Client: The target is kinesin light chain from Rotaria sordida, possibly just one domain of it.

Target sequence: MNNYSDAVNFYRKAITIEENILSLDAPSLGTTYNNIAVAYGFIDDKQNALLFHQKALTIREKILSTNDSALAATYRNIASIHHSMNNYSDAVNFYRKALTIMEQTLSPNDPSLGTIYNNIAVAYDSMDDKTNALLFYQKALAIREKILRPKDPSLASIYSSIAMIYTSMEMKTEAVQFYEKSLNIQES

Starting minibinder: MTKQERVEIAFEKLDSGKLSQTEAIELLQFILFLIYMIVQEAMNEDAEESRRSPRPNGYEPMYEVQV

Structure prediction before any mutation:
């Protein structure tokens, strides 16, 4: 809140300069719109966050290659705002757009792939789409098991999430197996 | 004249609408870099807090600022 509010004030001044005083190139303006939108998101001004992310997206879709990391970041930022608004269907749509780029450009075990798979799973879980939630939790788990310490708390979290889904599906054997994995991490 | 002094003068000119293009470019570069550093530091602090107090469902917002 504190630093983000200060940042928004400075970014509004930057936008005044870029739009009204300078004819800046589109990449610079796209970056400025992206960054002020992130700041708005952190101060919980979701309407302005979406407005400025959409302004950034409009520019970036026109000028960046379809596999550009800045375009993927813009999709992830928009998805995060939708997620915070409980707009889970829209969040998944934008997460998947980012994922298409990220799977083509990142190493197979990049930690950010683990994070985006987990966030997609959480969105599907929130929509009570158990099959897709499990699919994406398992994709996140495959990455995180390879790169994290065996007792990492994020592994415990994902095991518990999987176990809870299996419980809701009344698949007790599978639920117990994943709860046991989560508990084994939590032991001293 | 120092960079800080030029920036302060440029801020004054921005409010009065008398900013030259060269001054506007310099001011913009300073503002964008400063804000990038502020927001990146705040996001790093929020990420550390999230690791200490993770969300129940493991959700990790994926916000990113850029240079």
């Amino acid at each position: 809140m504190n630093n983000y509010s200060d940042a928004v004030n400075f970014y509004r001044k930057a936008i005044t300069i870029e739009e009204n005083i300078l004819s800046l190139d589109a990449p610079s303006l796209g970056t400025t719109y992206n960054n002020i939108a992130v700041a708005y998101g952190f101060i919980d001004d979701k309407q302005n966050a979406l407005l400025f992310h959409q302004k950034a997206l409009t520019i970036r879709e026109k000028i960046l290659s379809t596999n550009d990391s800045a375009l993927a970041a813009t999709y992830r930022n928009i998805a995060s705002i939708h997620h915070s608004m409980n707009n889970y269907s829209d969040a998944v749509n934008f997460y998947r757009k980012a994922l298409t780029i990220m799977e083509q450009t990142l190493s197979p075990n990049d930690p950010s792939l683990g994070t985006i798979y987990n966030n997609i799973a959480v969105a599907y879980d929130s929509m009570d789409d158990k099959t897709n939630a499990l699919l994406f939790y398992q994709k996140a788990l495959a990455i995180r098991e390879k790169i994290l310490r065996p007792k990492d708390p994020s592994l415990a979290s994902i095991y518990s999430s999987i176990a809870m889904i299996y419980t809701s599906m009344e698949m007790k054997t599978e639920a117990v197996q994943f709860y046991e994995k989560s508990l084994n991490i939590q032991e001293s | 004249m120092t960079k800080q002094e030029r920036v302060e003068i440029a801020f004054e000119k921005l409010d009065s609408g008398k900013l030259s293009q060269t001054e506007a470019i310099e001011l913009l570069q300073f503002i964008l870099f400063l804000i990038y550093m502020i927001v990146q530091e705040a996001m790093n602090e929020d990420a550390e807090e999230s690791r200490r107090s993770p969300r129940p469902n493991g959700y990790e917002p994926m916000y990113e600022v850029q240079v």

Consultant: Every structure and outcome here is a model's prediction of the interface, and none is a laboratory measurement.

Client: The opening candidate is F11L. In the binder's first helix, Phe11 rests against the target's Phe10 and Lys13. What does leucine do?

Consultant: It scores level with the starting sequence, which remains the working design, our basis for comparison. Leu11 only grazes the target's Lys13, so the ring's packing appears dispensable here.

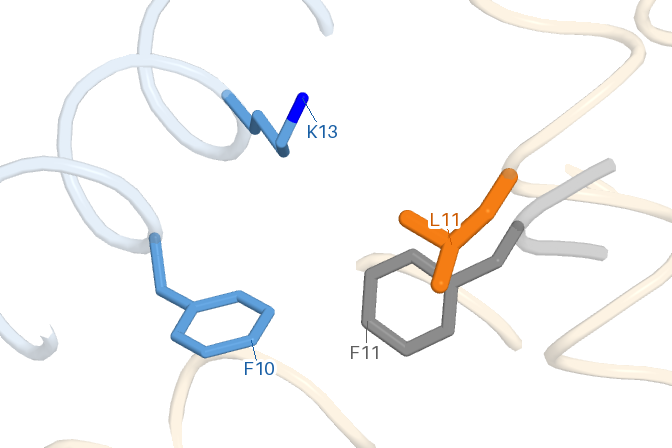
F11L beside the target's Phe10 and Lys13, with the old side chain gray, the new one orange and target residues blue. Throughout, dashed lines are the polar contacts of just the one model drawn; some don't hold up in repeat predictions, and the text doesn't count them.

Client: What about Q66E? Gln66, in the binder's tail loop, hydrogen-bonds to the target's Arg60 and, through its backbone, to Asn35.

Consultant: The calculation has no preference, so glutamine stays. Glu66 keeps the backbone bond, meets the target's Asn34 and forms a salt bridge with Arg60. Nearby, binder Met62 and Glu64 each lose a backbone hydrogen bond, which may offset the charge pairing.

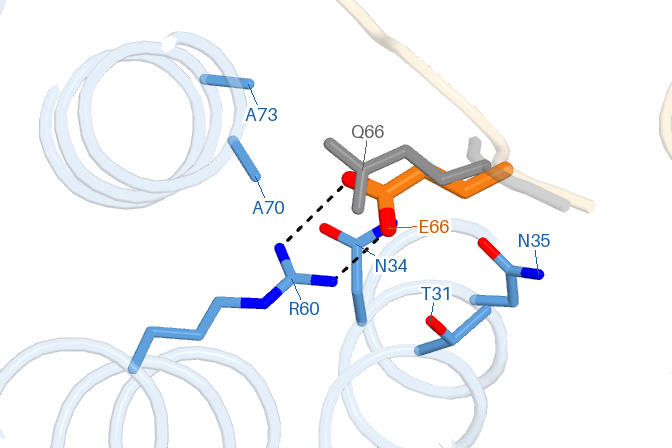
Q66E with the target's Asn34, Asn35 and Arg60.

Client: And M43L, in the binder's second helix, where Met43 lies against the target's Phe42?

Consultant: This candidate outperforms in silico and becomes the working design. Leu43 touches the target's Val38 as well as Phe42, and binder Ala42 now reaches that phenylalanine too. A branched, less flexible side chain probably fits this hydrophobic patch more snugly.

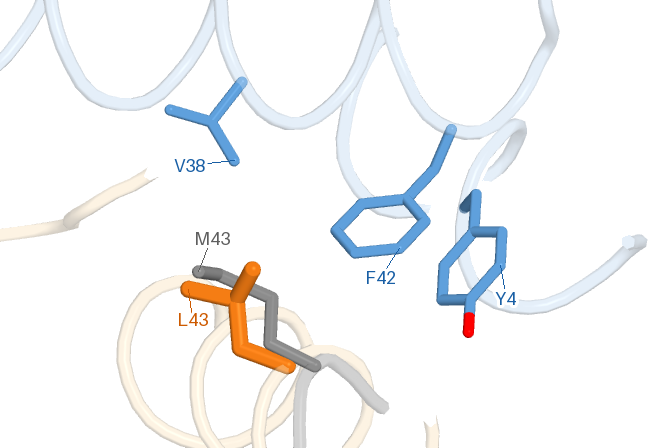
M43L with the target's Tyr4, Val38 and Phe42.

Client: Suppose F11Y, Y36F and Y63K come together. Binder Phe11 contacts the target's Phe10 and Lys13, binder Tyr36 brushes Asn35, and the tail's Tyr63 sits on Ser80 and Ile81.

Consultant: The set scores about even and is not kept. The binder shifts position, its Tyr11 touches only the target's Lys13, and neither Phe36 nor Lys63 holds a lasting contact. Binder Asp46 gains a hydrogen bond to the target's Tyr4, perhaps compensating, but the individual effects cannot be separated.

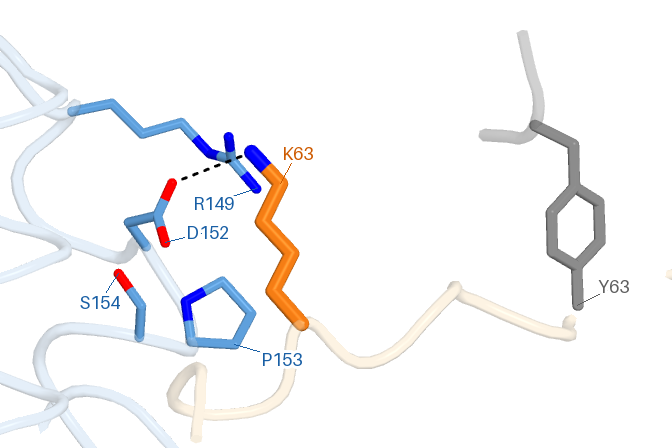
Y63K, with the old binder laid onto the new pose, near the target's Arg149, Asp152, Pro153 and Ser154.

Client: How does V7I fare? Val7, in the binder's first helix, has no persistent contact with the target.

Consultant: It makes no real difference to the calculation and is set aside. Ile7 also stays clear of the target, although binder Leu14 picks up the target's Lys13.

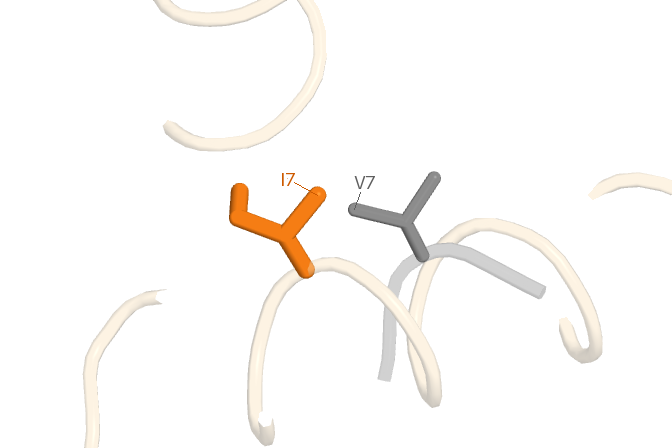
V7I, with no target residue close enough to draw.

Client: Now M62N. The tail's Met62 lies across the target's Arg76, Thr115 and Ile116, with a backbone hydrogen bond to Ser80.

Consultant: The result is a tie, and methionine remains. Asn62 still touches the target's Thr115 and makes a backbone bond to Arg76, while binder Tyr59 and Glu60 lose side-chain hydrogen bonds. Methionine's hydrophobic reach seems not to be essential.

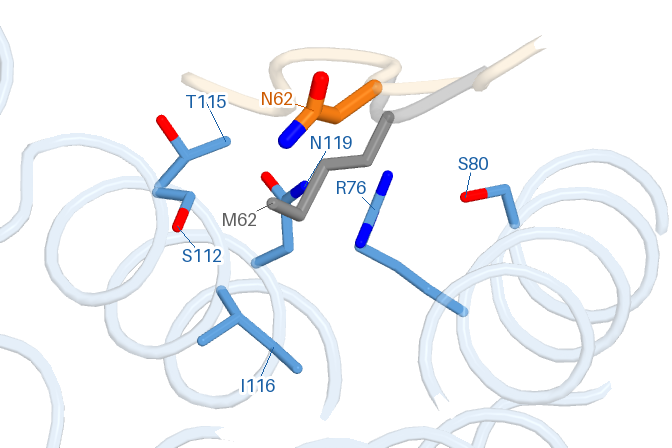
M62N with the target's Arg76, Ser80, Thr115 and Ile116.

Client: What if M62R replaces that same methionine and its packing?

Consultant: The candidate is neither favored nor disfavored, so it is not adopted. Arg62 retains only the backbone bond to the target's Ser80, while binder Tyr63 gains contact with Val38 and Asn77. Since asparagine is tolerated too, the main chain may matter more here than the side chain.

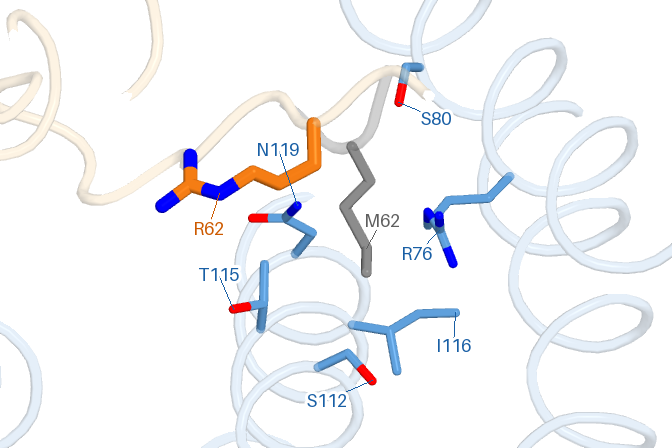
M62R with the target's Arg76, Ser80, Thr115 and Ile116.

Client: Consider Y59K. The tail's Tyr59 nestles against the target's His83, Asn119 and Val122 and hydrogen-bonds to Tyr95.

Consultant: Lysine is disfavored by the calculation, and tyrosine stays. Lys59 touches the target's His83 and hydrogen-bonds to Ser80, but loses the other partners. A thin, charged chain is probably a poor replacement for a broad ring at this site.

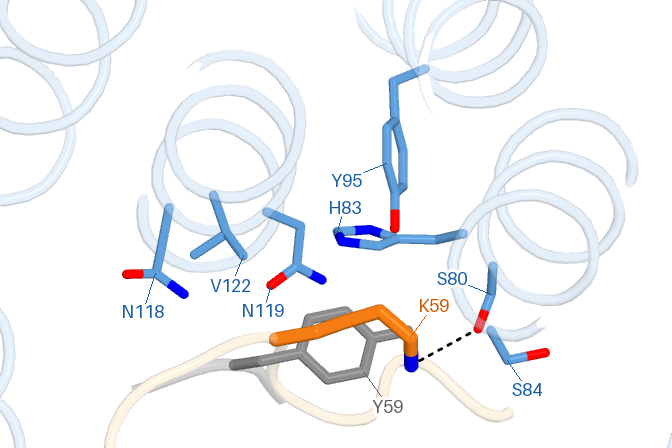
Y59K with the target's Ser80, His83, Tyr95, Asn119 and Val122.

Client: How about L14D, Q21R and L43E at once? In the binder's helices, Leu14 contacts the target's Ile17, Gln21 skims Leu22, and Leu43 covers Val38 and Phe42.

Consultant: That candidate scores far below the working design and is dropped. The model cannot place the binder reliably, so there are no new contacts to describe. Putting carboxylates against hydrophobic patches is a plausible cause, though no single substitution can be blamed.

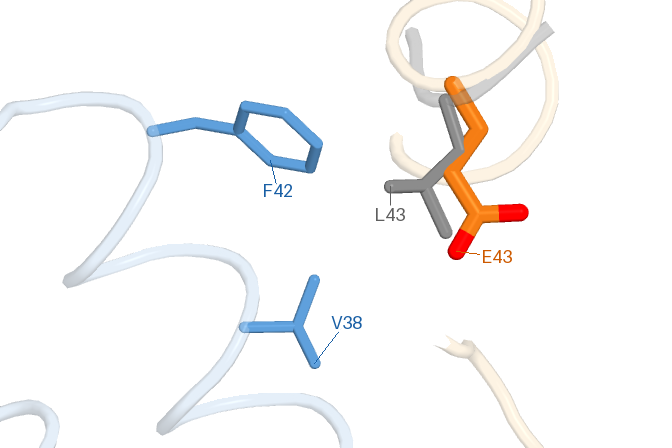
L43E with the target's Val38 and Phe42.

Client: With Y59L, leucine replaces the binder tyrosine that touches the target's His83, Asn119, Val122 and Tyr95. What happens?

Consultant: It underperforms in silico and is not kept. Leu59 preserves the packing but cannot hydrogen-bond to the target's Tyr95, and binder Asn57 and Glu60 lose contacts too. Hydrophobicity alone appears insufficient, and the missing feature could be the ring or its hydroxyl.

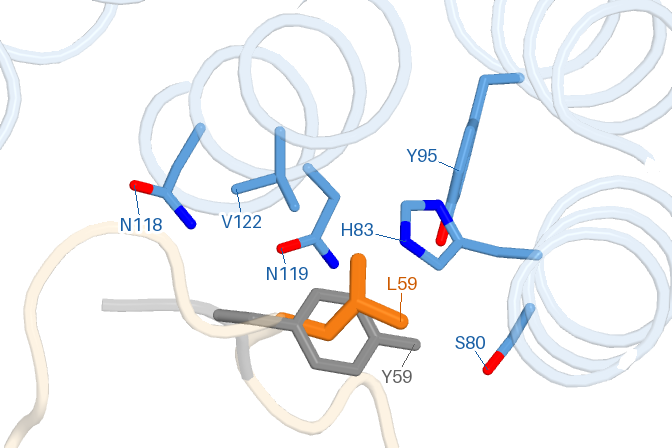
Y59L with the target's His83, Tyr95, Asn119 and Val122.

Client: Take I35M, L43K and Y59L together. Ile35, in the binder's second helix, rests on the target's Phe10 and Tyr11, Leu43 on Val38 and Phe42, and Tyr59 in its site by His83.

Consultant: The combination scores below the working design, which stands. Met35 keeps its predecessor's partners and adds the target's Ala7, Lys43 scarcely reaches Phe42, and Leu59 holds His83 and Asn119. Y59L is disfavored alone, so it could account for the decline without the others.

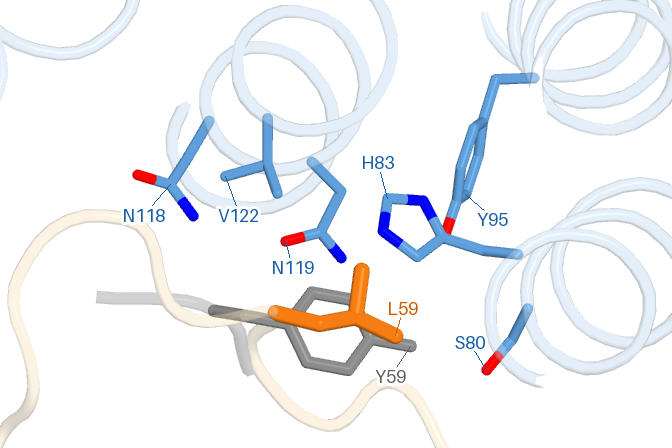
Y59L with the target's His83, Tyr95, Asn119 and Val122.

Client: And I35R, A42E and Y59K? Binder Ile35 and Tyr59 have the partners just described, and binder Ala42 tucks against the target's Tyr4 and Phe42.

Consultant: The calculation strongly disfavors this set, and it is discarded. No dependable binding arrangement emerges. Y59K alone does less harm, suggesting that charge against the target's aromatic residues adds to the damage, whether from binder Arg35, Glu42 or both.

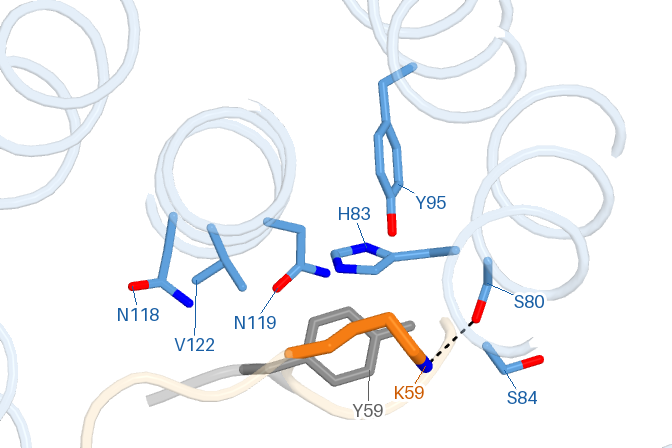
Y59K with the target's Ser80, His83, Tyr95, Asn119 and Val122.

Client: What of V7I, S50R and R55S? Val7 is in the binder's first helix, Ser50 in its second and Arg55 in the tail, and none steadily touches the target.

Consultant: Together they score above the working design, and all three are carried forward. Ile7 and Arg50 make no stable contact, and Ser55 just brushes the target's Ser157, so the contacts do not explain the gain. V7I alone is neutral, which hints at the other substitutions or the combination.

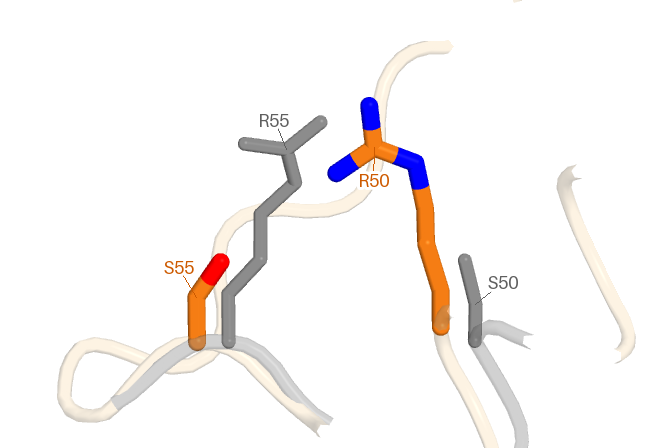
R55S and S50R, with no target residue close enough to draw.

Client: Then K13E. The binder's own Lys13, in its first helix, makes no regular contact with the target.

Consultant: This one outperforms by a wide margin in silico and becomes the working design. Glu13 stays off the target too, but binder Gln4 gains hydrogen bonds to the target's Asn3 and Asp6, while binder Ala24 and Ile25 leave Leu22. The charge reversal may change how the helices settle, though any such explanation is indirect and uncertain.

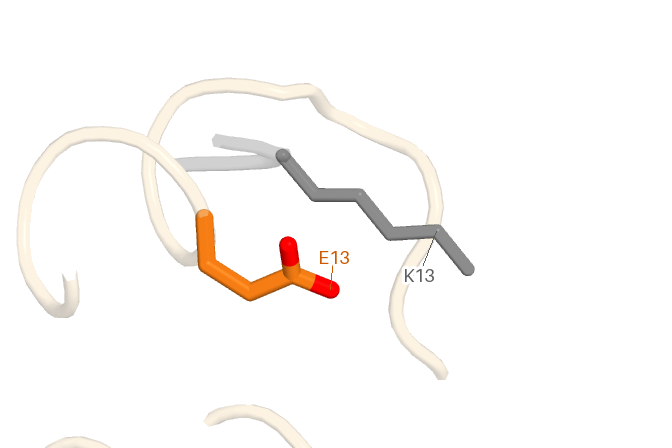
K13E, with the old binder laid onto the new pose and no target residue close enough to draw.

Client: Does E64D change anything? The tail's Glu64 forms a salt bridge with the target's Arg76, touches Ala73 and makes backbone bonds to Asn34 and Asn77.

Consultant: The two acids score alike, and glutamate stays. Asp64 reproduces all those interactions, so the target's Arg76 can apparently accommodate the shorter side chain.

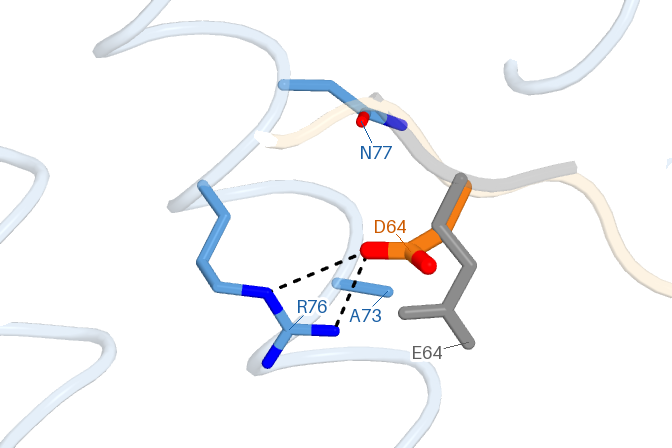
E64D with the target's Ala73, Arg76 and Asn77.

Client: What about I35V, where binder Ile35 now sits among the target's Ala7, Phe10 and Tyr11?

Consultant: In silico it is a draw, leaving isoleucine in place. Val35 touches the same residues, suggesting that a slightly smaller branched hydrophobe fills the space adequately.

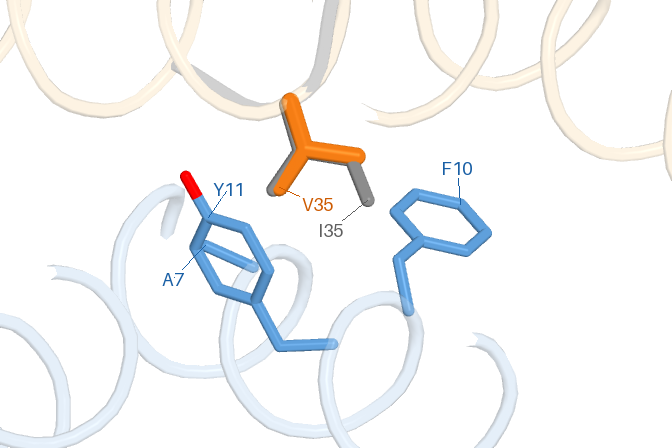
I35V with the target's Ala7, Phe10 and Tyr11.

Client: And Y59F? Binder Tyr59 currently leans on the target's His83 and Asn119 and hydrogen-bonds to Tyr95.

Consultant: Phenylalanine scores on a par with tyrosine and is not adopted. Phe59 gives up the hydrogen bond but contacts the target's Ser80, His83, Ser84 and Asn119. With lysine and leucine both disfavored, the aromatic ring looks more important than the hydroxyl.

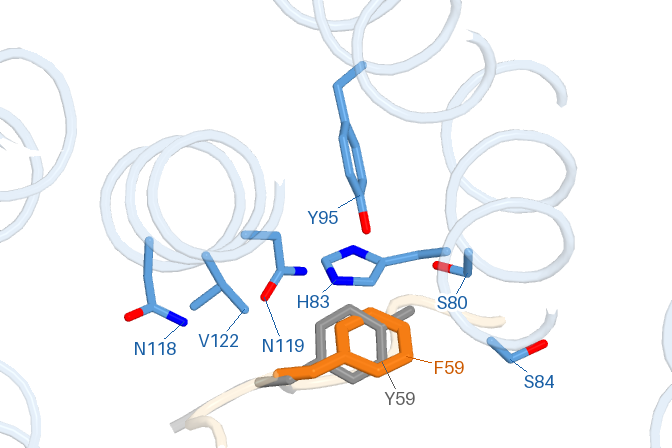
Y59F with the target's Ser80, His83, Ser84, Tyr95 and Asn119.

Client: How does L32S do? Leu32, in the binder's second helix, presses against the target's Tyr11 and Glu18.

Consultant: The calculation is indifferent, and leucine stays. Ser32 only grazes the target's Tyr11, Glu18 and Thr32. Binder Gln21 gains a hydrogen bond to the backbone of the target's Ile21, and binder Ile25 regains Leu22, possibly making up for the lost packing.

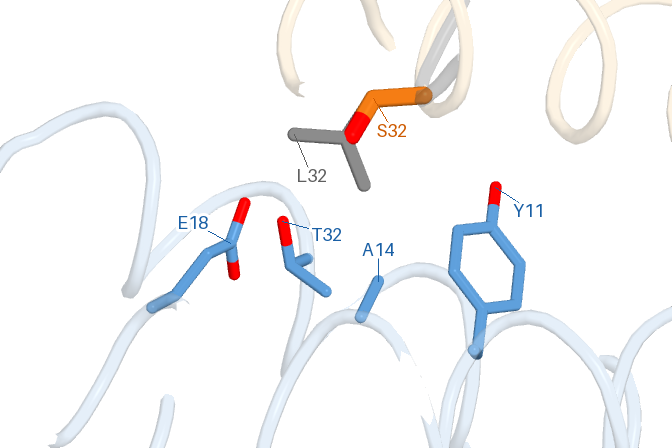
L32S with the target's Tyr11, Glu18 and Thr32.

Client: Which design comes out best overall?

Consultant: The one carrying V7I, K13E, M43L, S50R and R55S. It scores far above the start, and its predicted interface is confident.

Final sequence: MTKQERIEIAFEELDSGKLSQTEAIELLQFILFLIYMIVQEALNEDAEERRRSPSPNGYEPMYEVQV

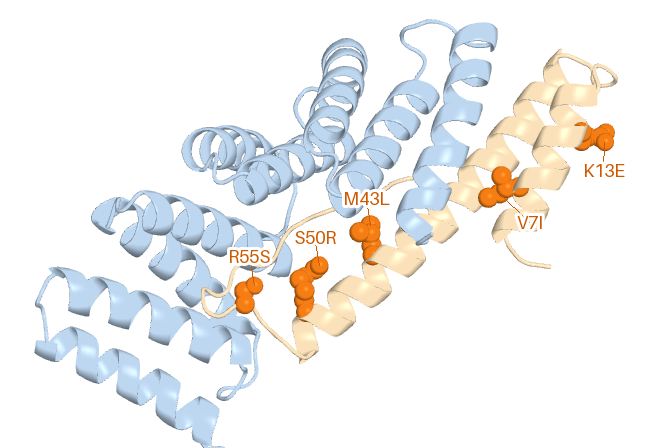
The final complex, with the target pale blue, the binder pale orange and side chains that differ from the start as orange spheres.

Client: So what does this target want from a binder?

Consultant: The predictions favor helices that cover its hydrophobic surface and an extended tail that follows its polar one. In the helices, binder Leu14 and Leu28 meet the target's Ile17, isoleucine or valine at binder position 35 suits Ala7, Phe10 and Tyr11, and binder Ala42 sits against Tyr4. Leucine is preferred to methionine at binder position 43, against the target's Val38 and Phe42.

In the tail, the predictions favor an aromatic ring at position 59, beside the target's His83 and Asn119. Binder Glu60 pairs with the target's Arg144, either acid at 64 pairs with Arg76, and glutamine or glutamate at 66 reaches Arg60. The tail's backbone bonds to the target's asparagines, and binder positions 11, 32 and 62 tolerate the replacements tried. Away from direct contact, Glu13 is favored, as are Ile7, Arg50 and Ser55 as a group.

The calculation argues against lysine or leucine at binder position 59. It also suggests avoiding charges at binder positions 14, 35, 42 and 43, although that evidence comes only from combined substitutions.